The binder covers a mostly helical surface of a Fis family transcriptional regulator from Burkholderiaceae. Nonpolar side chains line this surface, with several glutamates alongside and arginine-bearing loops at its edges. All structures and binding effects described here are predicted by computation, and none has been measured.

Target sequence: MSLENHLALAAVQAGAGGQAQMSCLLRVVYLAWFLRDVIPADVDIELVRQGERVLESCIERAVASRKWALQADELNIVGQILSLHDAQLAAAPSHQYVREWEQLQAFLKSGRASVLDS

Starting minibinder, 93 residues: NLFRRSFESQREQKNKLKKVVAKIDSEDLQKIKKHLSSFRRIIFLFLVMELREALEEGDDEKAEEVLEEMLEFLEEHPELAELLEELYEKHSQ

Co-folded model of the target and the binder:
Amino acid sequence: MSLENHLALAAVQAGAGGQAQMSCLLRVVYLAWFLRDVIPADVDIELVRQGERVLESCIERAVASRKWALQADELNIVGQILSLHDAQLAAAPSHQYVREWEQLQAFLKSGRASVLDS
Amino acid sequence: NLFRRSFESQREQKNKLKKVVAKIDSEDLQKIKKHLSSFRRIIFLFLVMELREALEEGDDEKAEEVLEEMLEFLEEHPELAELLEELYEKHSQ
């Protein structure tokens, strides 16, 4: 899980990222929010919102250019979210991770605005 | 509007979707963004790229899977479906 996430970011950084790597990174951004209570420190909600915006901008550019690329400042933001999520993975029992992954799937199907906008 | 074609087969709807998705430009993207919240926008644009990549790779099974997901998405977003019909006609001349 953690290795897969970091390899996805590295692939995008190297210009070799594709839809699978972007799907992985999107999942991490939203899981970081759903797992916000697993670690004792408050999750920086603005960092997670930045991650959503960064990935949206990346997708929009990919629609125009047919290439998945993150700019240097965008790579930094996503990297910080991956580090946050590593701490969550280390702290979360496996059943809690599965429960929040299932909650993410339900959220994706719900047609609601982003949880980060509320 | 894709649902107004209630007499069209699902195959015909998928063919229209493939054609419009291939031709979405920057102007079209700005119109699409106005009909979707940021989260739903991310989902839809991800499906657009997923379909394009499957078609470019010749992965017909994946392309069919994505098309079915896109049609389900559009059933929940009728205003976007109407916009996509307009964009299809614009690009079809």
């Amino acid at each position: 899980m953690s290795l897969e996430n970091h390899l996805a970011l590295a692939a995008v950084q190297a210009g070799a990222g594709g839809q699978a790597q972007m799907s992985c990174l999107l999942r991490v951004v939203y899981l970081a929010w759903f797992l916000r209570d697993v670690i004792p420190a408050d999750v920086d909600i603005e960092l997670v919102r930045q991650g959503e915006r960064v990935l949206e901008s990346c997708i929009e550019r990919a629609v125009a250019s047919r290439k998945w690329a993150l700019q240097a400042d965008e790579l930094n933001i996503v990297g910080q979210i991956l580090s946050l999520h590593d701490a969550q993975l280390a702290a979360a029992p496996s059943h809690q991770y599965v429960r929040e992954w299932e909650q993410l799937q339900a959220f994706l199907k719900s047609g609601r605005a982003s949880v980060l906008d509320s | 509007n894709l649902f107004r074609r209630s007499f069209e087969s699902q195959r015909e709807q998928k063919n229209k979707l493939k054609k419009v998705v291939a031709k979405i430009d920057s102007e079209d993207l700005q119109k699409i963004k106005k009909h979707l919240s940021s989260f739903r926008r991310i989902i839809f644009l991800f499906l657009v790229m997923e379909l394009r990549e499957a078609l470019e790779e010749g992965d017909d099974e994946k392309a069919e899977e994505v098309l079915e997901e896109m049609l389900e998405f559009l059933e929940e977003h009728p205003e976007l479906a109407e916009l996509l019909e307009e964009l299809y006609e614009k690009h079809s001349q």

The binder's third helix makes most of the starting contacts. Its Phe39 lies against target Tyr30, Phe107 and Leu108, while its Ile42, Leu45, Phe46 and Met49 cover a stretch including target Leu26, Ile59, Val63 and Trp68. Binder Lys33, Arg41 and Glu56 form salt bridges with target Glu60, Glu56 and Arg66, respectively. Each variant makes substitutions in the incumbent, the best binder so far, and is compared with it.

Ser38Ala + Arg40Glu + Arg41Lys underperforms the starting design in silico. Ala38 gains contact with target Leu26, and Lys41 keeps the salt bridge to target Glu56, but Glu40 loses the arginine's hydrogen bond to the backbone of target Leu108. The binder also shifts, drawing its Phe39 away from target Phe107 and Ser114. No single substitution can be blamed.

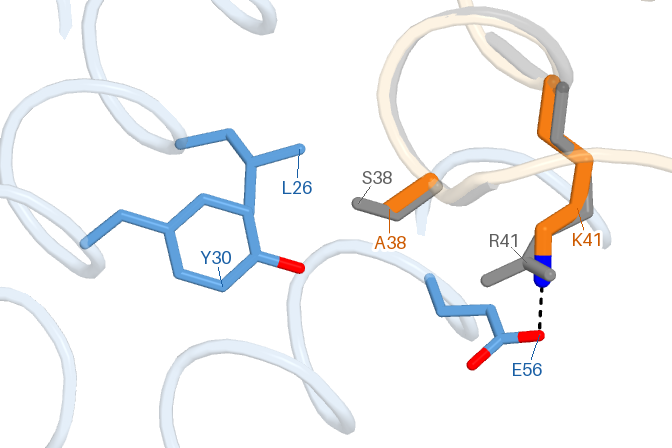
Ser38Ala and Arg41Lys near target Leu26, Tyr30 and Glu56, with the old binder laid onto the new pose; old side chains are gray, new ones orange and target residues blue. Dashes in these pictures mark polar contacts in a single prediction; some don't hold up in repeat predictions, and the text doesn't count them.

Ile24Trp + Ser37Glu + Arg41His is predicted to weaken binding greatly. Previously, binder Ile24 grazed target Val63, Ser37 met target Ala113 and Arg41 paired with target Glu56. A mostly neutral histidine would be a poor partner for that glutamate, but the variant cannot be placed reliably on the target, so the cause stays open.

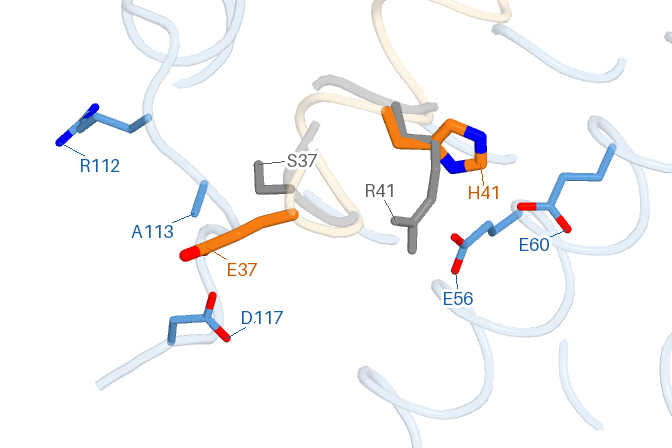
Arg41His and Ser37Glu with target Glu56, Glu60, Arg112, Ala113 and Asp117.

Leu47Lys outperforms the incumbent in silico and is carried forward. Neither side chain makes lasting contact with the target, although binder Glu53 gains a hydrogen bond to the backbone of target Gln19. Lysine may suit a position outside the interface better than a greasy leucine, but the contacts offer no direct explanation.

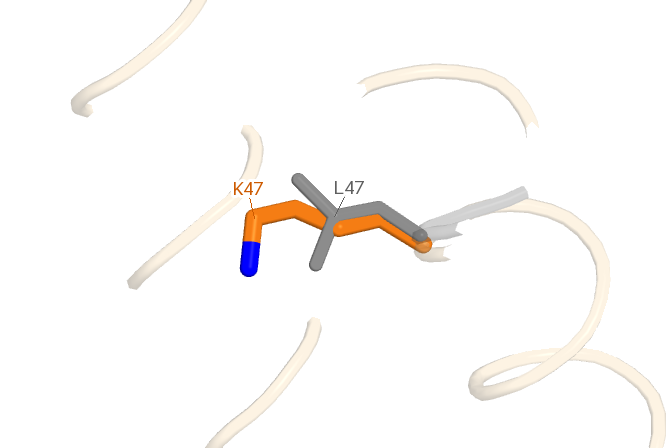
Leu47Lys, with no target residue close enough to be drawn.

With Arg40Tyr + Ile43Tyr + Arg52Tyr, predicted binding is weaker. Tyr40 lies along the target loop from Gly111 to Ala113 and hydrogen-bonds to its backbone, while Tyr43 only brushes the target. Tyr52 removes a like-charge pairing with target Arg66 but gives up the arginine's hydrogen bond to the backbone of target Val63. Binder Ala22 also loses its backbone hydrogen bond to target Arg66. These losses may outweigh the added aromatic contact.

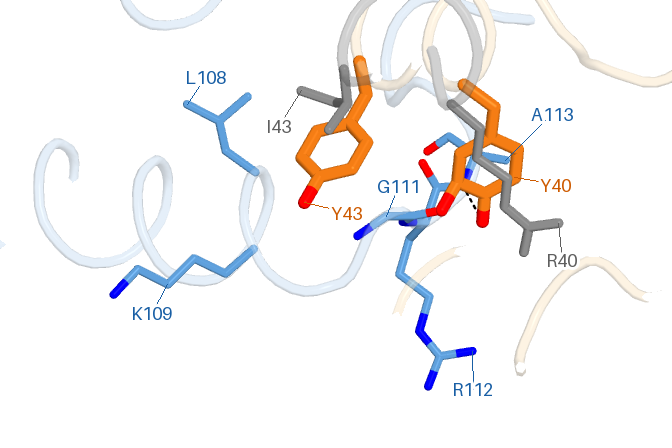
Arg40Tyr and Ile43Tyr beside target Leu108, Lys109, Gly111, Arg112 and Ala113.

Ile43Asn + Leu45Phe + Phe46Met is predicted to strengthen binding, and this variant becomes the incumbent. Asn43, like the isoleucine, hardly reaches target Leu108. Phe45 keeps contact with target Glu60 and Val63 but leaves Ile59. Met46 retains target Gln19, Met22, Ser23, Leu26 and Ile59 while leaving Trp68, and binder Leu29 now reaches target Val63. A flexible methionine beside a broad ring may fit this surface better, though the credit belongs to the set as a whole.

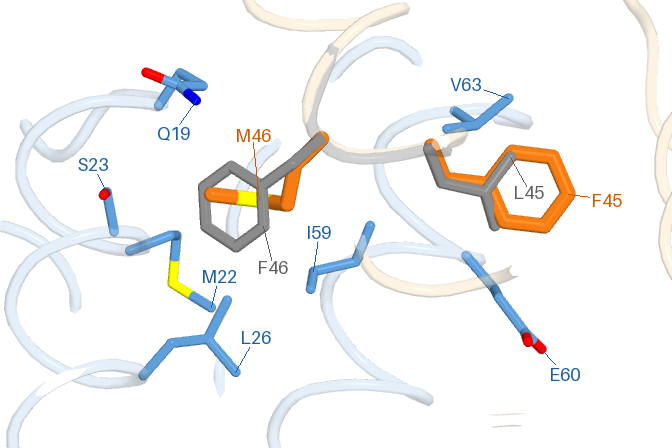
Phe46Met and Leu45Phe with target Gln19, Met22, Ser23, Leu26, Ile59, Glu60 and Val63.

Leu29Val + Ser38Pro + Phe39Gly is predicted to be harmful. Val29 keeps the leucine's partners, target Glu60 and Val63, and Pro38 remains peripheral. Gly39 makes a backbone hydrogen bond with target Ala113 but abandons the ring's contacts around target Tyr30, Phe107 and Leu108. That loss is a plausible cause, as is the effect of adjacent proline and glycine on the helix.

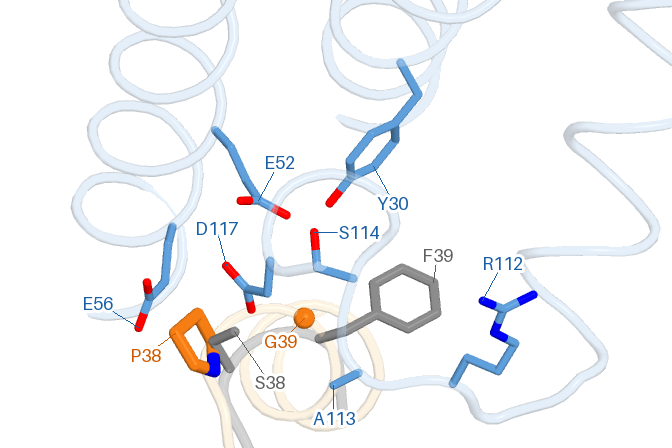
Phe39Gly and Ser38Pro near target Tyr30, Glu52, Glu56, Ala113 and Ser114.

Glu50Arg leaves predicted binding about the same, and the incumbent stays. Both long side chains rest against target Gln19. Since that partner is neutral, the sign of the charge probably matters little here.

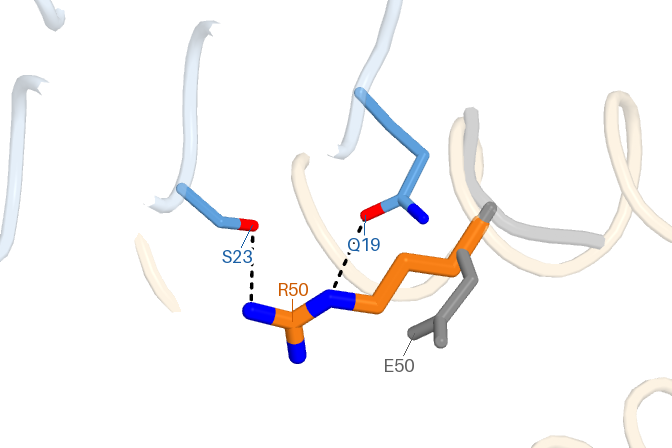
Glu50Arg beside target Gln19 and Ser23.

Arg40Ala is predicted to be harmless, with no clear gain, and is not kept. In the incumbent, binder Arg40 leans on target Arg112, putting like charges close together. Alanine removes both the contact and the repulsion, which may cancel out, and binder Ser38 gains a hydrogen bond to target Glu56.

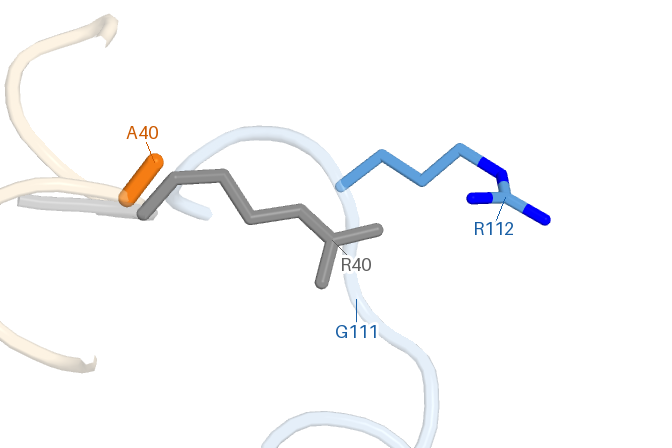
Arg40Ala near target Gly111 and Arg112.

Phe39Gly + Met49Ala + His77Tyr underperforms in silico. Gly39 again vacates the target's aromatic patch. Ala49 touches target Gln19 and Trp68 but loses the methionine's reach to Ala62 and Val63, and binder Glu53 loses its hydrogen bond to target Trp68. Position 77 has no persistent target contact with either residue. Reduced nonpolar burial is the likely cost, though its share at each site is unresolved.

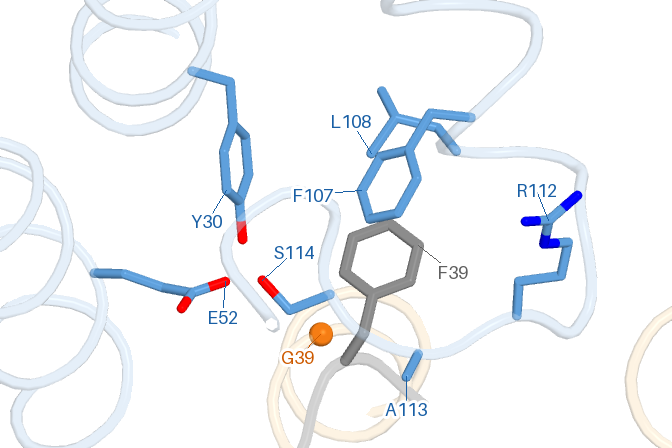
Phe39Gly with target Tyr30, Phe107, Leu108 and Ser114 among the residues shown.

Predicted binding is weaker for Ser26Met + Arg40Asn + Arg52Gln. Met26 makes fuller contact with target Ala64, Asn40 largely withdraws from target Arg112, and Gln52 preserves the hydrogen bond to the backbone of target Val63 without crowding Arg66 with positive charge. These local changes look benign. Elsewhere, however, binder Phe45 loses target Val63 and binder Glu53 loses its hydrogen bond to target Trp68, which may explain the decline.

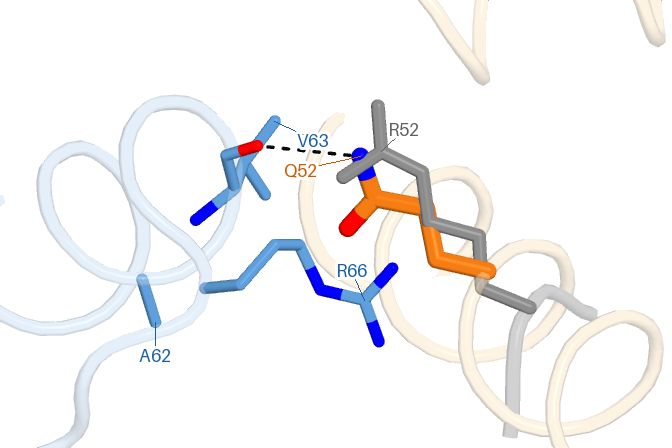
Arg52Gln beside target Ala62, Val63 and Arg66.

Ile42Pro is predicted to weaken binding. The isoleucine sits against target Leu26, Glu52 and Glu56, whereas proline keeps Leu26 and Glu56 and loses Glu52. The binder shifts, its Phe39 leaves target Leu108 and Gly111, and its Ala22 no longer hydrogen-bonds to target Arg66. Proline has a different shape and lacks a backbone amide hydrogen, so it may disturb both the local fit and the helix.

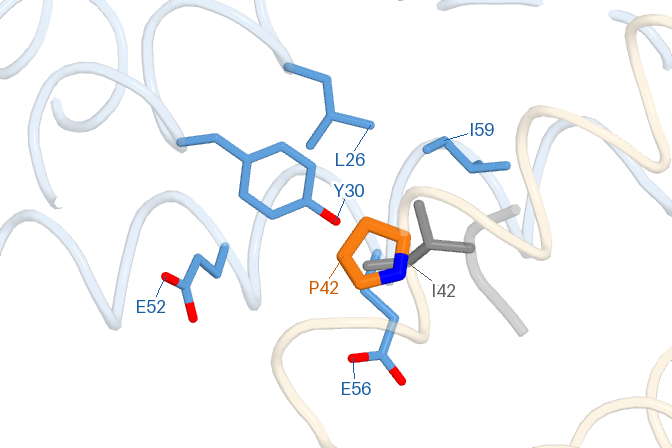
Ile42Pro among target Leu26, Tyr30, Glu52, Glu56 and Ile59.

On its own, Phe39Gly underperforms the incumbent in silico. Contacts with target Tyr30, Phe107, Leu108 and Gly111 disappear, leaving a faint touch on Ser114. This isolates a substitution shared by two earlier variants and suggests that covering the patch with a ring is worthwhile, although glycine's flexibility may add to the cost.

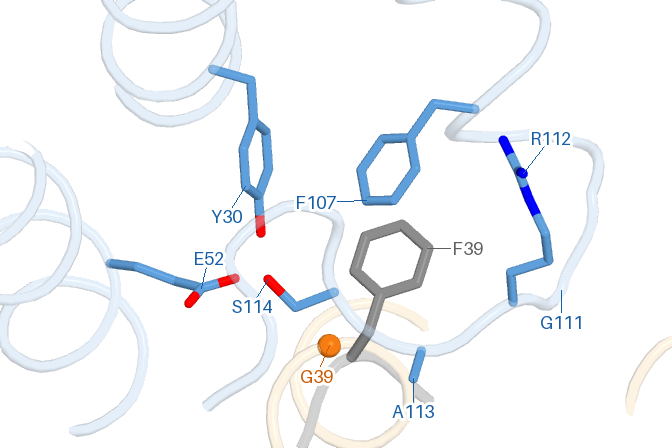
Phe39Gly near target Tyr30, Phe107, Gly111 and Ser114.

Leu29Val alone makes little difference to predicted binding and is not adopted. The shorter side chain still reaches target Glu60 and Val63. It was therefore probably not the source of harm when combined with Ser38Pro + Phe39Gly.

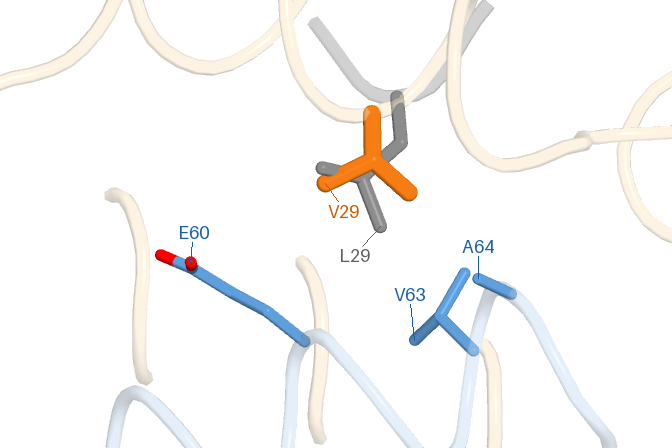
Leu29Val beside target Glu60, Val63 and Ala64.

With Ile42Arg, predicted binding is much weaker. Arginine keeps contact with target Leu26 and Glu56, reaches Ile59, hydrogen-bonds to Tyr30 and forms a salt bridge with Glu52. These additions look attractive and do not explain the outcome. One inference is that the site fits a compact nonpolar side chain, and that new polar bonds cannot repay the burial of a long, charged one.

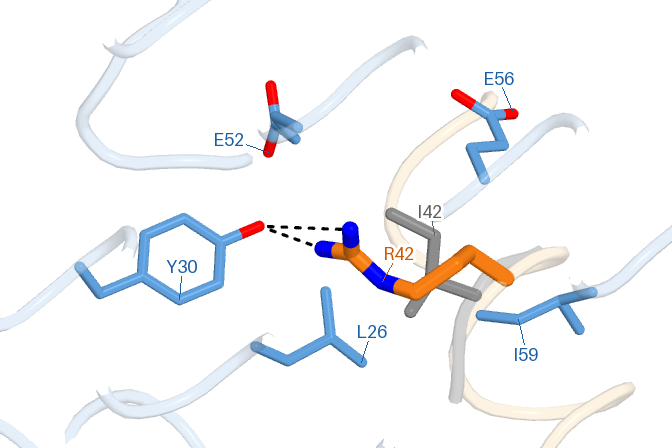
Ile42Arg with target Leu26, Tyr30, Glu52, Glu56 and Ile59.

Ile42Lys + Met49Phe + Glu53Phe underperforms by a wide margin in silico. No trustworthy binding arrangement emerges, so the new contacts are unknown. The variant puts a charge where binder Ile42 met target Leu26, replaces the flexible Met49 beside target Val63 and Trp68 with a ring, and removes the carboxylate that hydrogen-bonded to target Gln19 and Trp68. Any of these could contribute.

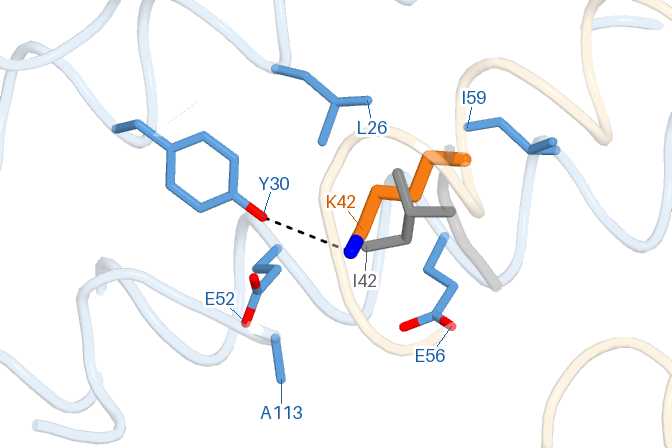
Ile42Lys with target Leu26, Tyr30, Glu52, Glu56, Ile59 and Ala113.

Phe39Tyr is predicted to be harmless but no better, so phenylalanine stays. Tyrosine keeps the contacts with target Tyr30, Phe107, Leu108, Gly111 and Ser114. Together with the glycine result, this suggests that the ring is what counts and that the site has room for a hydroxyl.

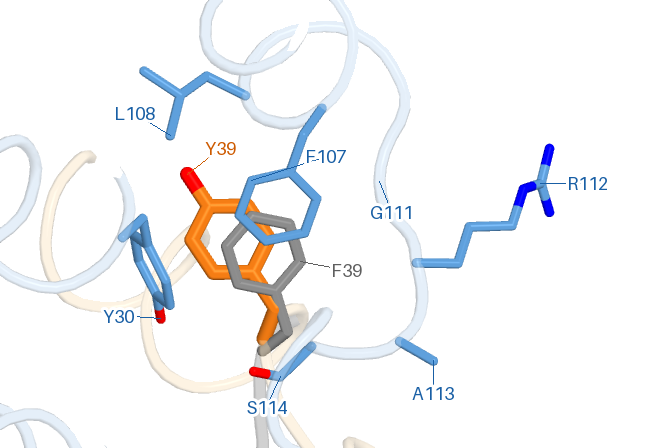
Phe39Tyr against target Tyr30, Phe107, Leu108, Gly111 and Ser114.

Ile42Tyr is predicted to be very harmful. Tyrosine touches target Leu26 and Ile59 but loses Glu52 and Glu56, and binder Met46 comes away from target Leu26. The ring is probably too bulky for this space. With proline and arginine also faring worse, the site appears selective for shape as well as nonpolar character.

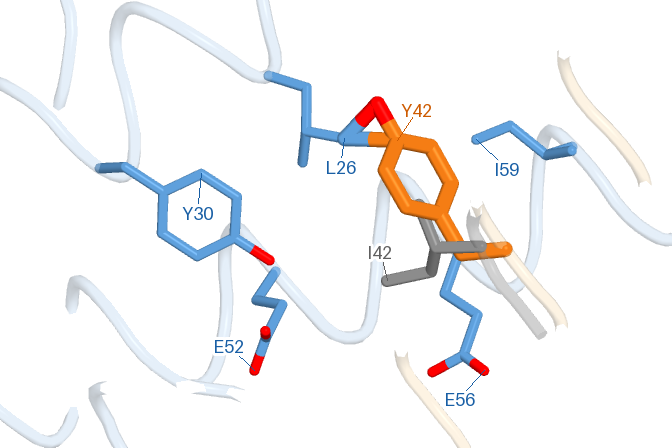
Ile42Tyr among target Leu26, Tyr30, Glu52, Glu56 and Ile59.

Arg41Lys is predicted to weaken binding sharply. Lysine keeps the salt bridge to target Glu56 and adds one to Glu60, while binder Phe39 loses contact with target Gly111. The contacts do not account for so large a drop. Arginine's broad, flat guanidinium group may offer a geometry that lysine cannot match despite having the same charge.

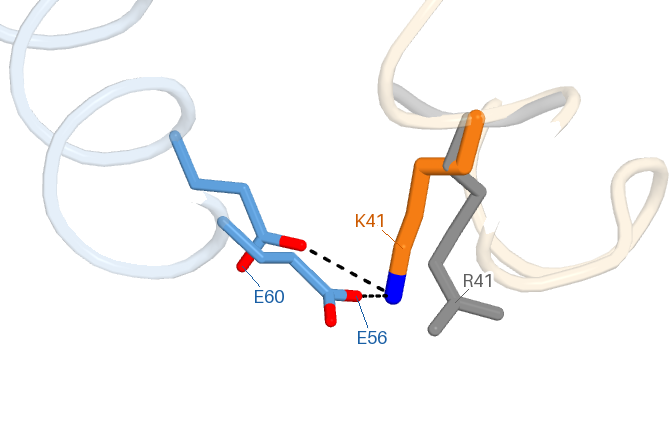
Arg41Lys beside target Glu56 and Glu60.

For Phe39Tyr + Met49Tyr + Glu50Asp, predicted binding is far weaker. Tyr39 holds the aromatic patch but loses target Gly111 and Ser114. Tyr49 keeps the methionine's partners and adds a hydrogen bond to target Trp68, while the shorter Asp50 scarcely reaches target Gln19. Binder Ala22, Phe45 and Met46 lose target Arg66, Val63 and Ser23, respectively. Because Phe39Tyr was neutral alone, suspicion falls on the other substitutions or the combination, perhaps with Tyr49 crowding its neighbors.

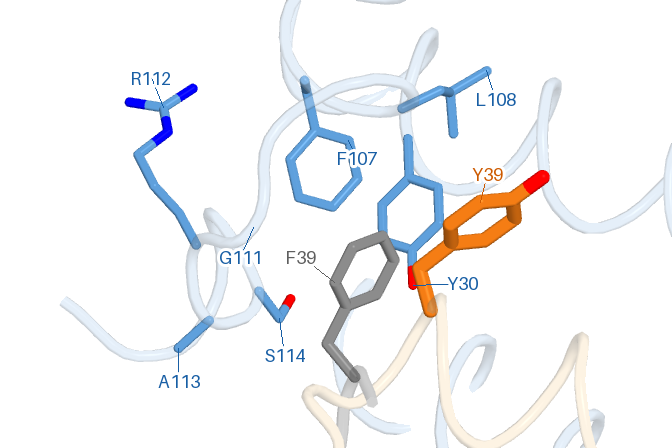
Phe39Tyr with target Tyr30, Phe107, Leu108, Gly111 and Ser114.

The best design overall carries Ile43Asn + Leu45Phe + Phe46Met + Leu47Lys. It far outperforms the starting binder in silico, and its interface is predicted with confidence.

Final sequence: NLFRRSFESQREQKNKLKKVVAKIDSEDLQKIKKHLSSFRRINFFMKVMELREALEEGDDEKAEEVLEEMLEFLEEHPELAELLEELYEKHSQ

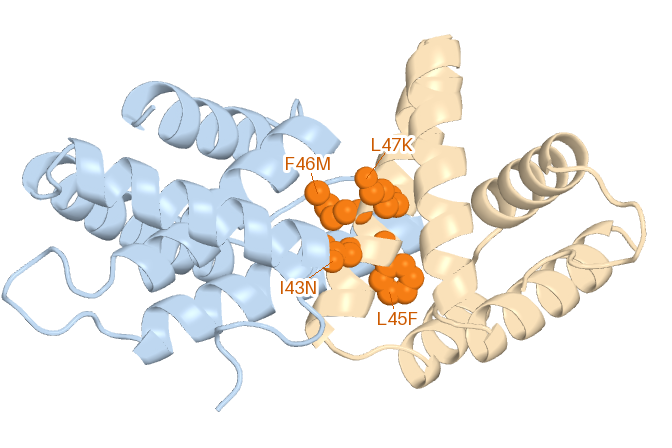
The whole final complex, with the target pale blue, the binder pale orange and the side chains that differ from the start as orange spheres.

On this target, the predictions favor a helix with a closely fitted nonpolar face. Binder position 39 calls for an aromatic ring, phenylalanine or tyrosine, against target Tyr30, Phe107 and Leu108. Position 42 does best with isoleucine against target Leu26. Phe45 and Met46, favored as a set with Asn43, join Met49 in covering the surface from target Met22 to Val63 and Trp68. Around this core, the predictions favor arginine at binder position 41 facing target Glu56, and lysine at position 47 outside the interface. The best design also retains hydrogen bonds from binder Ala22, Arg52 and Glu53 to target Arg66, Val63 and Trp68, respectively, along with the salt bridges of binder Lys33 and Glu56. Positions 29, 40 and 50 tolerate the single substitutions tried.

The changes to avoid are glycine at binder position 39, proline, arginine or tyrosine at 42, and lysine at 41. Replacing Met49 also looks risky, though it is tested only in combinations. An added hydrogen bond or salt bridge is no assurance of stronger predicted binding here, since several variants gain one and still fall behind.